Researcher: How does a minibinder grip a site where nonpolar side chains and exposed backbone lie among charged lysine, arginine and glutamate residues? The target is 7,8-dihydroneopterin aldolase from Alphaproteobacteria.

Its sequence is: MKTEIIIRNLRIHGYHGLKEAEKALGQIFEVDITCDMHTDVPPRDVMEDTVCYGEICDLVVSVSENEVFNLIETLAERIASAIFASFPPIQKVRVEIRKPRAPIRHIVNHVGIAIERDRHG

The 86-residue starting binder is: MEIYDYMVKKFKGAELDVQIVFLHVLVDVEDGEVDIDSKEEVIERGRKYVNLFHIIDMSKEEAKKLFEKFLKNIEEAFEEYEKDNQ

Predicted complex (target, then binder):
């Protein structure tokens, strides 16, 4: 059975960005994560057969707090790498990162990027 | 210490929505569109962004309160800067 672990709109405060003001004041980032894994049929209803989405959220926050990146693409790639390193059952990760209040001269709901990585590709 | 540093210090302690207005103003300063040494230019650019945010997702009363908090922080930052550099 293919299982999808879904985290939508994890809100984190971070200092990522090219602009000095972004590095000084920070802003809210919105993060979506989708992780694919295999589960047995029928499932055993035990935690060791799955991955805790709370632990994935904790890891995302830790990656964001441990380093400041110029590009959210770099943050997203680092998050995907950390997920693969920490959660062996996960075979595929999609990371989307949005700046809902990006400091640009245009009025948008947000700007953002998304990446998708396979563990083996 | 420059006026930039007094402003950043003041706004780091502010509510998130107030910080966001200032973030936009500071990026415009970095881009050469606003003179950070001109209190009037900084205030008017903040007014522009509060008005734009009001159009997007806040009431007229919320926008007024947001601008008043922004304005207070700018005025206090300039006052403190001038006091320290007399």
């Amino acid at each position: 059975m293919k299982t999808e672990i879904i985290i939508r709109n994890l809100r984190i405060h971070g200092y990522h960005g090219l602009k000095e003001a972004e590095k000084a004041l920070g802003q809210i980032f919105e993060v979506d994560i989708t992780c694919d894994m295999h589960t047995d049929v029928p499932p055993r209803d035990v935690m060791e057969d799955t991955v805790c989405y709370g632990e994935i959220c904790d890891l995302v926050v830790s990656v964001s707090e441990n380093e400041v990146f110029n590009l959210i693409e770099t943050l997203a790639e680092r998050i995907a790498s950390a997920i693969f390193a920490s959660f062996p059952p996960i075979q595929k990760v999609r990371v989307e990162i949005r700046k809902p209040r990006a400091p640009i001269r245009h009025i948008v709901n947000h700007v953002g990027i998304a990446i998708e990585r396979d563990r083996h590709g | 210490m420059e006026i930039y540093d007094y402003m950043v210090k003041k706004f780091k302690g502010a509510e998130l929505d107030v910080q966001i207005v200032f973030l936009h103003v500071l990026v415009d300063v970095e881009d050469g569109e606003v003179d950070i040494d001109s209190k009037e230019e900084v205030i008017e650019r903040g007014r522009k962004y509060v008005n734009l945010f009001h159009i997007i997702d806040m009431s007229k009363e919320e926008a007024k309160k947001l601008f008043e908090k922004f304005l207070k922080n700018i005025e206090e930052a300039f006052e403190e800067y001038e006091k320290d550099n007399q």

Modeller: It has to cover nonpolar surface without burying polar groups unpaired. All structures and binding outcomes here come from prediction rather than experiment. Each mutant is made from, and compared with, the reference, meaning the best binder so far.

Researcher: Take p.Leu23Val with p.His24Tyr, in binder helix 2. Leu23 touches target Ala21, Glu22, Leu25, Gln27 and Pro103; His24 meets target Arg101 and Pro103 and hydrogen-bonds to the Ala102 backbone.

Modeller: This mutant is predicted to bind worse. No reliable pose emerges, and neither substitution can be singled out.

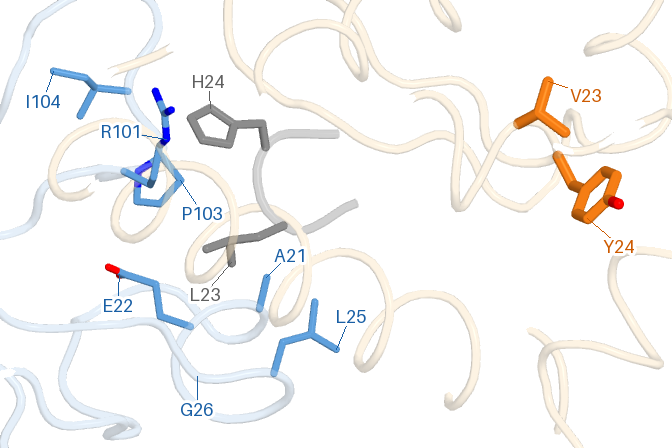
p.Leu23Val and p.His24Tyr overlaid on the reference pose near target Leu25, Arg101 and Pro103, with old side chains gray, new ones orange and target residues blue. Each close-up shows one of several predicted models, with close polar atoms joined by dashes; the description keeps to bonds found in a majority of the models.

Researcher: What about p.Leu23Asn with p.Val27Tyr? Val27, a turn further along, rests against target Lys19 and Pro103.

Modeller: Predicted binding is worse, and the placement is uncertain. Polarity at 23 or bulk at 27 could be responsible.

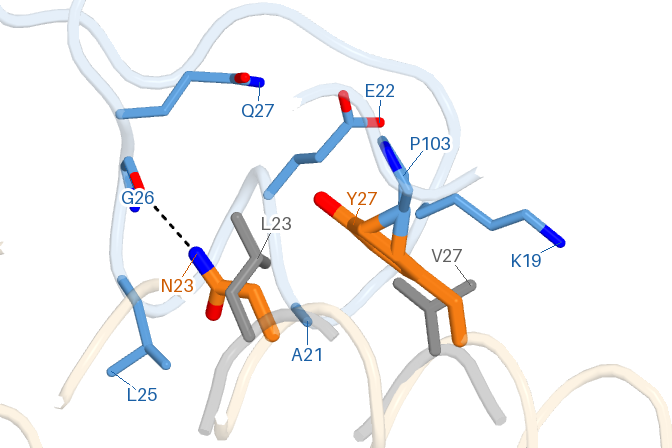
p.Leu23Asn and p.Val27Tyr near target Lys19, Ala21 and Pro103.

Researcher: In helix 3, p.Ile56Met replaces a side chain lying against target Ile107.

Modeller: Predicted binding hardly changes, so Ile56 stays. Methionine only grazes target Arg101 and Val108, suggesting some latitude here.

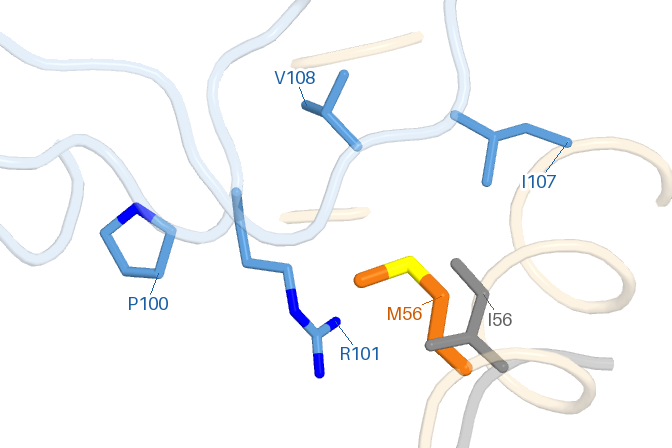
p.Ile56Met beside target Arg101, Ile107 and Val108.

Researcher: And p.Val27Leu alone, at the contact with target Lys19 and Pro103?

Modeller: It is predicted to bind worse, with no dependable pose. Space there may be too tight for a longer side chain.

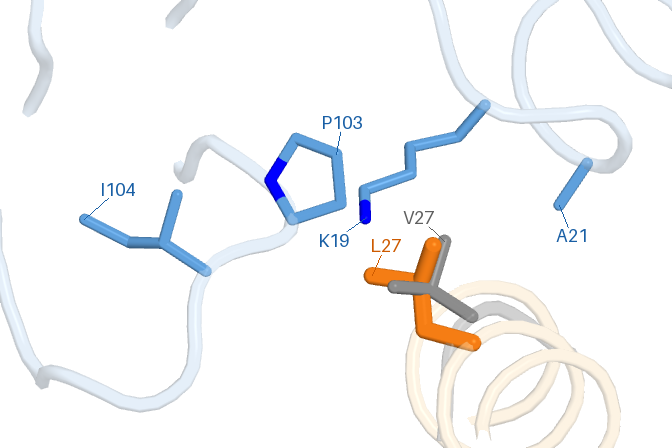
p.Val27Leu with target Lys19 and Pro103.

Researcher: Consider p.Tyr4Ile with p.Leu52Ile. Tyr4, in helix 1, brushes target Glu20 and Ala24; Leu52, in helix 3, contacts target Ile107.

Modeller: The prediction is about level, and neither is kept. Ile4 makes no lasting contact while Ile52 still meets Ile107, so little seems to be lost.

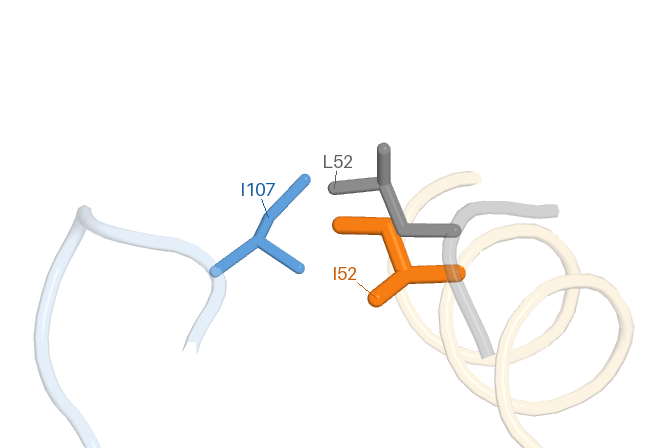
p.Leu52Ile beside target Ile107.

Researcher: What does p.Leu23Phe do, where leucine sits between the target's Ala21 helix and Pro103 loop?

Modeller: The mutant is predicted to bind worse and cannot be placed with confidence. The rigid ring may fit poorly in this version of the binder.

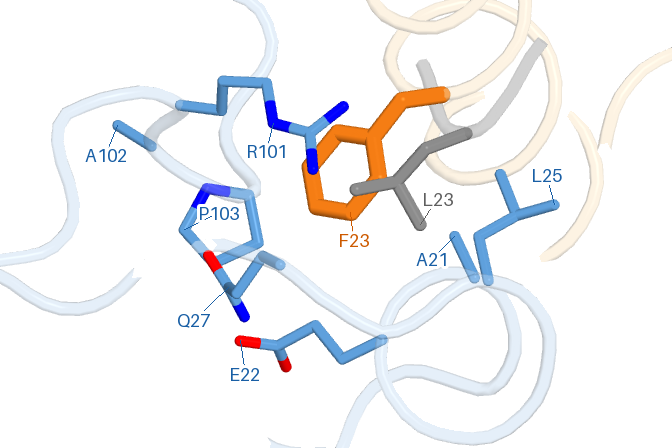
p.Leu23Phe among target Ala21, Gln27 and Pro103.

Researcher: And p.Leu16Ile, in helix 2, where leucine leans on target Ile28?

Modeller: Predicted binding is similar, so Leu16 remains. Its isomer preserves that nonpolar contact, and binder Phe53 reaches target Arg101 without evident benefit.

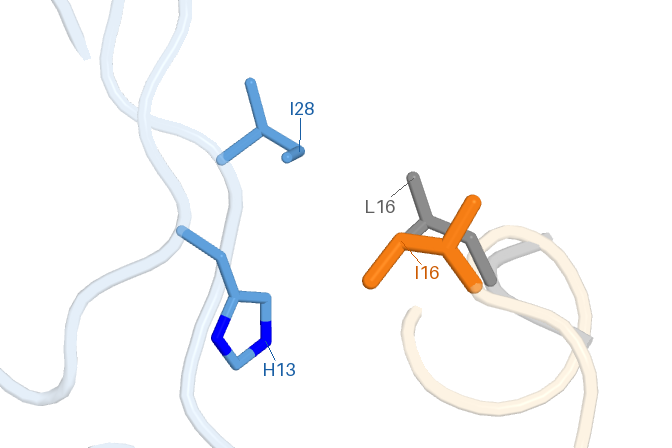
p.Leu16Ile near target His13 and Ile28.

Researcher: What happens with p.Val27Pro and p.Glu30Ser, both in helix 2? Val27 meets target Lys19 and Pro103, while Glu30 touches target Lys19 and Glu20 and hydrogen-bonds to the backbone of Glu20 and Ala21.

Modeller: That combination is predicted to bind worse, and its pose is unresolved. Proline may distort the helix, and serine may be too short to reach the target backbone.

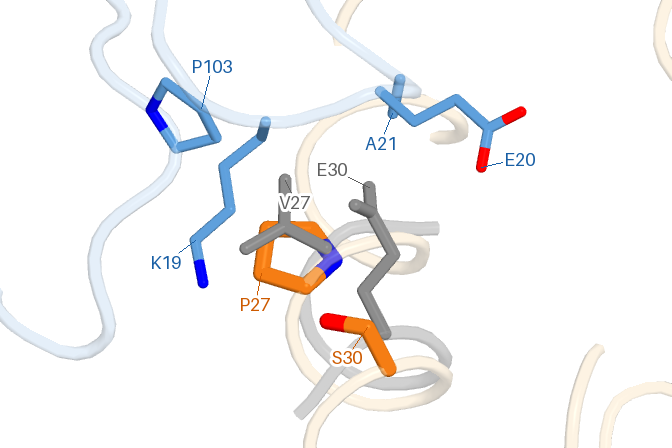
p.Val27Pro and p.Glu30Ser overlaid on the reference pose near target Lys19, Glu20, Ala21 and Pro103.

Researcher: In the same helix, p.Phe22Leu replaces a ring resting on target Leu25.

Modeller: This is predicted to bind far better and becomes the reference. Leu22 keeps the contact, while in binder helix 1 Val8 meets target Ala24 and Lys12 hydrogen-bonds to target Tyr15 and the Ala24 backbone. The smaller side chain probably lets that helix settle closer.

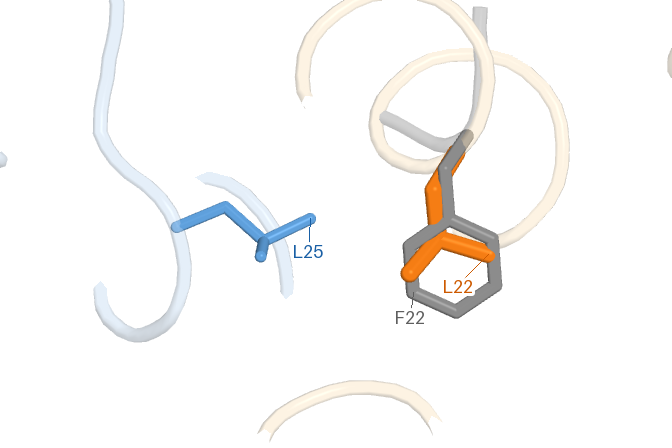
p.Phe22Leu beside target Leu25.

Researcher: How about p.Leu23Thr with p.Asp31His? Leu23 now touches target Ala21, Glu22, Gln27 and Pro103, and Asp31, also in helix 2, forms a salt bridge with target Lys19.

Modeller: Binding is predicted to be far worse, with no trustworthy pose. Reduced nonpolar surface and the lost negative charge could both contribute.

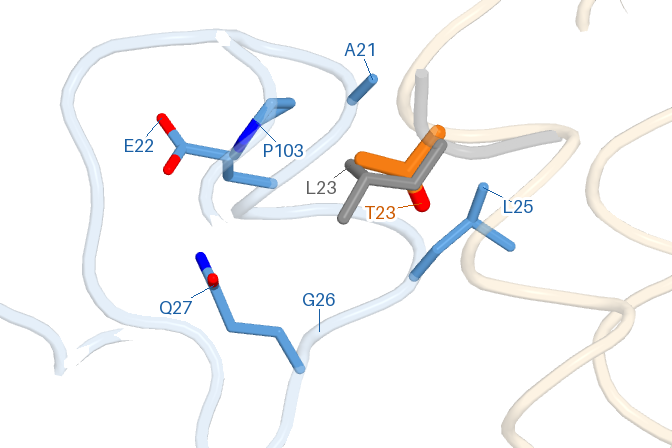
p.Leu23Thr among target Ala21, Glu22, Gln27 and Pro103.

Researcher: Take p.Leu23Ile, at those same contacts, with p.Phe53Trp. In this reference Phe53, in helix 3, lies against target Arg101.

Modeller: The pair is predicted to bind worse. Ile23 touches target Ala21, Leu25 and Pro103, Trp53 finds no stable partner, binder Lys12 loses both hydrogen bonds, and binder Ile20 leaves target Gln27. Either new shape might disturb the fit.

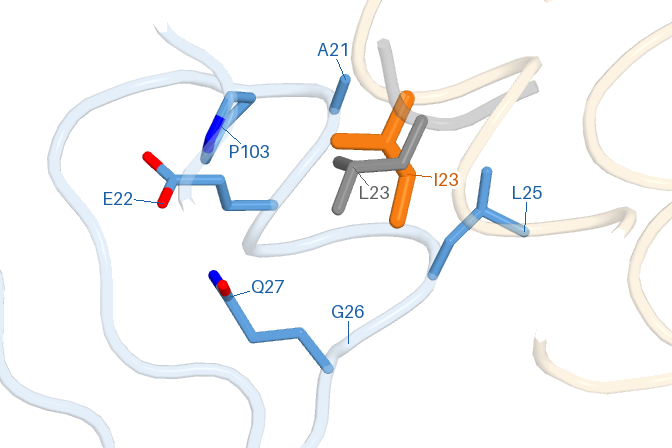
p.Leu23Ile near target Ala21, Leu25 and Pro103.

Researcher: What of p.Asp31Lys alone, at the salt bridge to target Lys19?

Modeller: It is predicted to bind far worse. Lys31 merely skims target Lys19, Ile104 and Arg105, and repulsion between like charges probably replaces the attraction.

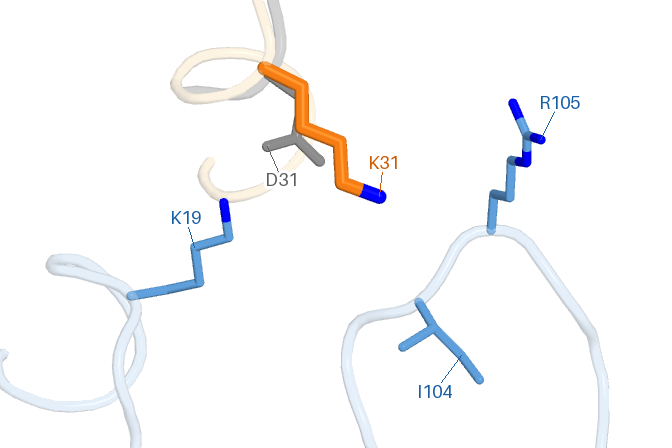
p.Asp31Lys with target Lys19, Ile104 and Arg105.

Researcher: Now p.Leu23Met with p.Leu52Glu. Leu23 spans target Ala21, Glu22, Gln27 and Pro103, and Leu52 rests on target Ile107.

Modeller: Predicted binding is far better, and both enter the reference. Met23 adds target Leu25 and Glu52 still touches Ile107, although binder Val8 and Leu26 lose their contacts. Flexible, unbranched methionine may follow the surface more closely, but this pair cannot apportion the credit.

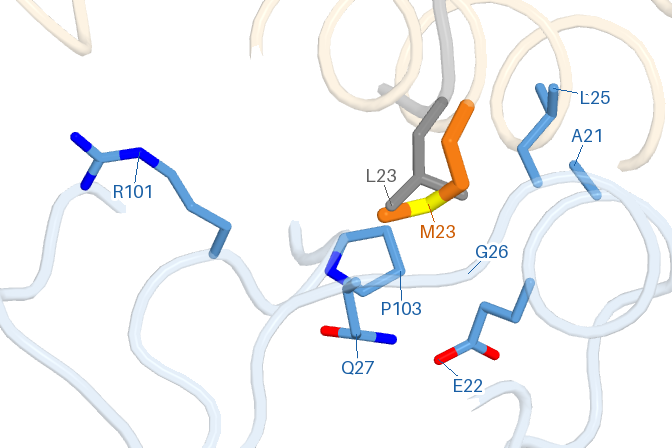
p.Leu23Met among target Ala21, Leu25, Gln27 and Pro103.

Researcher: Does reversing the charge beside target Ile107, with p.Glu52Lys, matter?

Modeller: The prediction barely moves, so the reference stands. Lys52 retains Ile107 and hydrogen-bonds to the backbone of target Ile104 and His106. The cost of shedding water may offset those bonds.

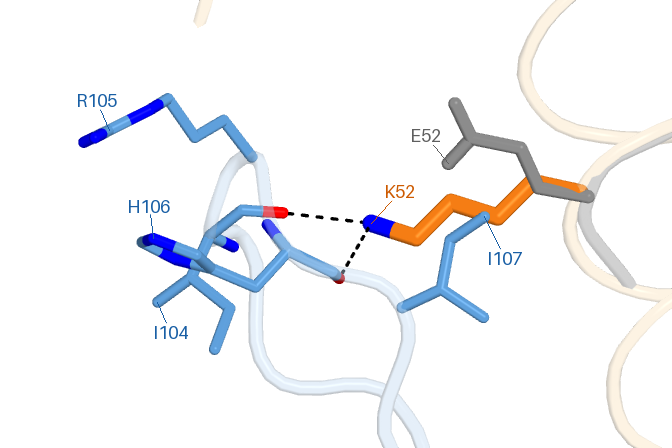
p.Glu52Lys near target Ile104, His106 and Ile107.

Researcher: And p.Met23Leu, where methionine reaches target Ala21, Glu22, Leu25, Gln27 and Pro103?

Modeller: The reversal is predicted to bind worse. Leucine misses Leu25 and Gln27. Binder Val8 and Leu26 regain their contacts, but binder Leu16 loses target His13, and binder His24 and Phe53 lose interactions with target Arg101. This isolates a benefit of methionine, plausibly its reach.

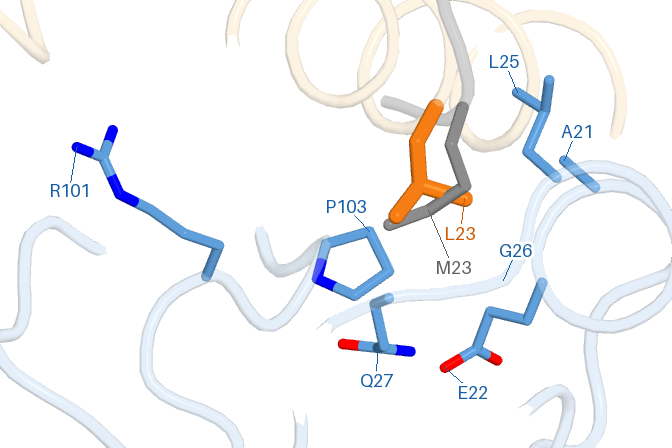
p.Met23Leu with target Ala21, Glu22 and Pro103.

Researcher: Suppose p.Ile20Ala accompanies p.Glu52Lys. Ile20, in helix 2, touches target Gln27 and Arg101, and Glu52 touches target Ile107.

Modeller: That mutant is predicted to bind better, and both carry forward. Ala20 keeps Arg101, and Lys52 again bonds to the target backbone. Binder Asp17 gains a salt bridge with Arg101 and binder Val8 and Leu26 reconnect, while contacts with target His13 and Tyr15, and Met23's with Leu25, are lost. Since lysine alone is neutral, the smaller residue at 20 probably helps, perhaps jointly with it.

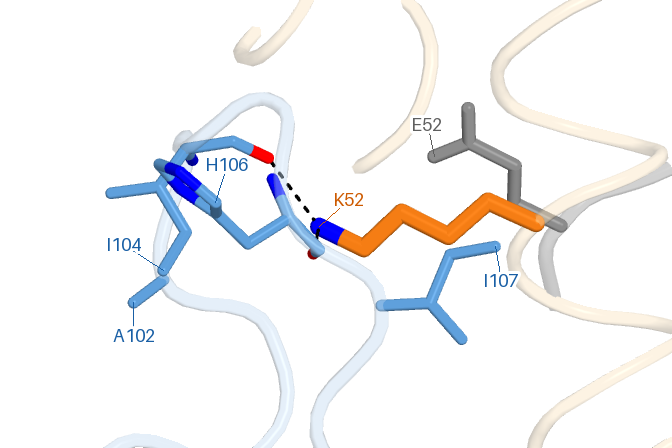
p.Glu52Lys beside target Ala102, Ile104, His106 and Ile107.

Researcher: What about p.Lys52Asn with p.Phe53Glu, changing that backbone-bonding lysine and the ring on target Arg101?

Modeller: Far worse binding is predicted. Asn52 keeps only target Ile107. Glu53 forms a salt bridge with Arg101 and binder His24 bonds to that arginine's backbone, but binder Asp57 loses its own bridge and binder Ile55 leaves Ile107. Trading bridges may not repay the lost ring and lysine bonds.

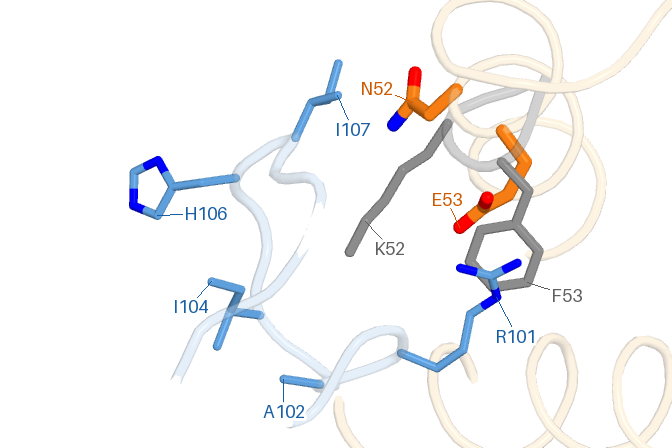
p.Lys52Asn and p.Phe53Glu near target Arg101 and Ile107.

Researcher: Consider p.Met23Tyr with p.Asp31Glu. Met23 contacts target Ala21, Glu22, Gln27 and Pro103, and Asp31 pairs with target Lys19.

Modeller: Predicted binding is much the same, and neither is adopted. Tyr23 exchanges target Glu22 for Leu25 and Arg101, hydrogen-bonding to the latter's backbone. Glu31 preserves the salt bridge, while binder Lys12 loses its bond to target Ala24. A ring can apparently fit at 23 in this setting, perhaps helped by its hydroxyl.

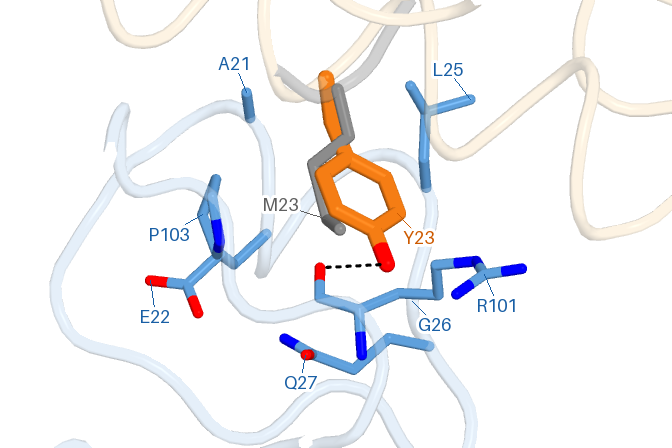
p.Met23Tyr among target Leu25, Gln27, Arg101 and Pro103.

Researcher: And p.Phe53Gln alone, at the contact with target Arg101?

Modeller: It is predicted to bind far worse. Gln53 still touches Arg101, but binder Lys52 loses its bond to target His106 and binder Ile56 leaves target Val108. Phenylalanine may both cover the arginine and hold helix 3 in position.

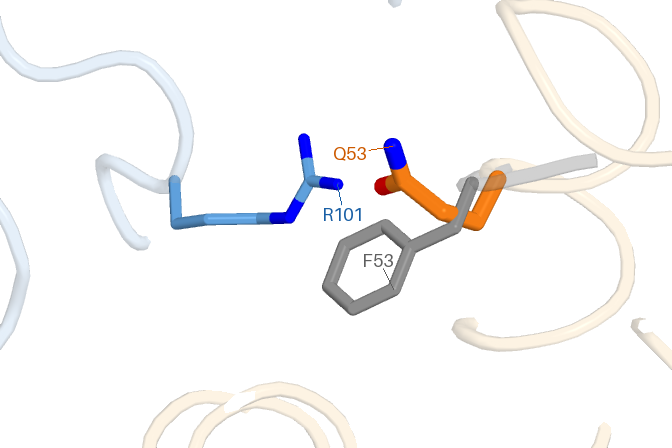
p.Phe53Gln beside target Arg101.

Researcher: Which design ranks highest overall?

Modeller: The one carrying p.Ile20Ala, p.Phe22Leu, p.Leu23Met and p.Leu52Lys, predicted to bind far better than the start, with a confidently modelled interface.

Its sequence is: MEIYDYMVKKFKGAELDVQAVLMHVLVDVEDGEVDIDSKEEVIERGRKYVNKFHIIDMSKEEAKKLFEKFLKNIEEAFEEYEKDNQ

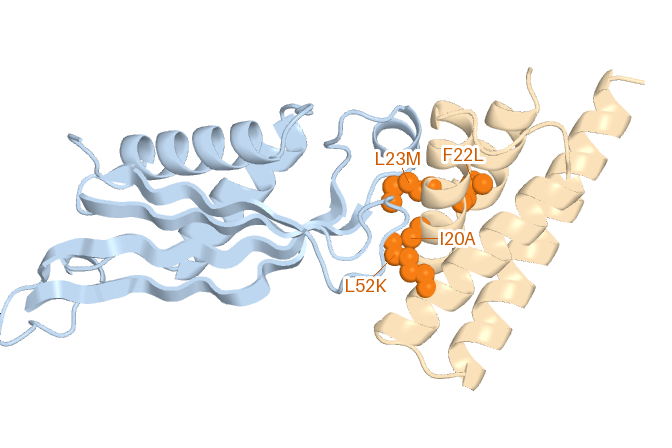
The final complex, target pale blue and binder pale orange, with side chains that differ from the start as orange spheres.

Researcher: What does this target want from a binder?

Modeller: The predictions favor a closely fitted helix 2, with small Ala20, Leu22 against target Leu25, flexible Met23 between target Ala21 and Pro103, and compact Val27. Binder His24 and Glu30 bond to the target backbone, though neither is varied alone. Acidic side chains meet the positive charges, with position 31 facing target Lys19, and 17 and 57 facing target Arg101. In helix 3, the predictions favor Phe53 against that arginine, while position 52, beside target Ile107, accepts varied chemistry.

They disfavor phenylalanine at 22 or 23, leucine at 27, a positive charge at 31 and polar replacements at 53. Short or beta-branched residues at 23 also fare poorly, though they appear only alongside other substitutions.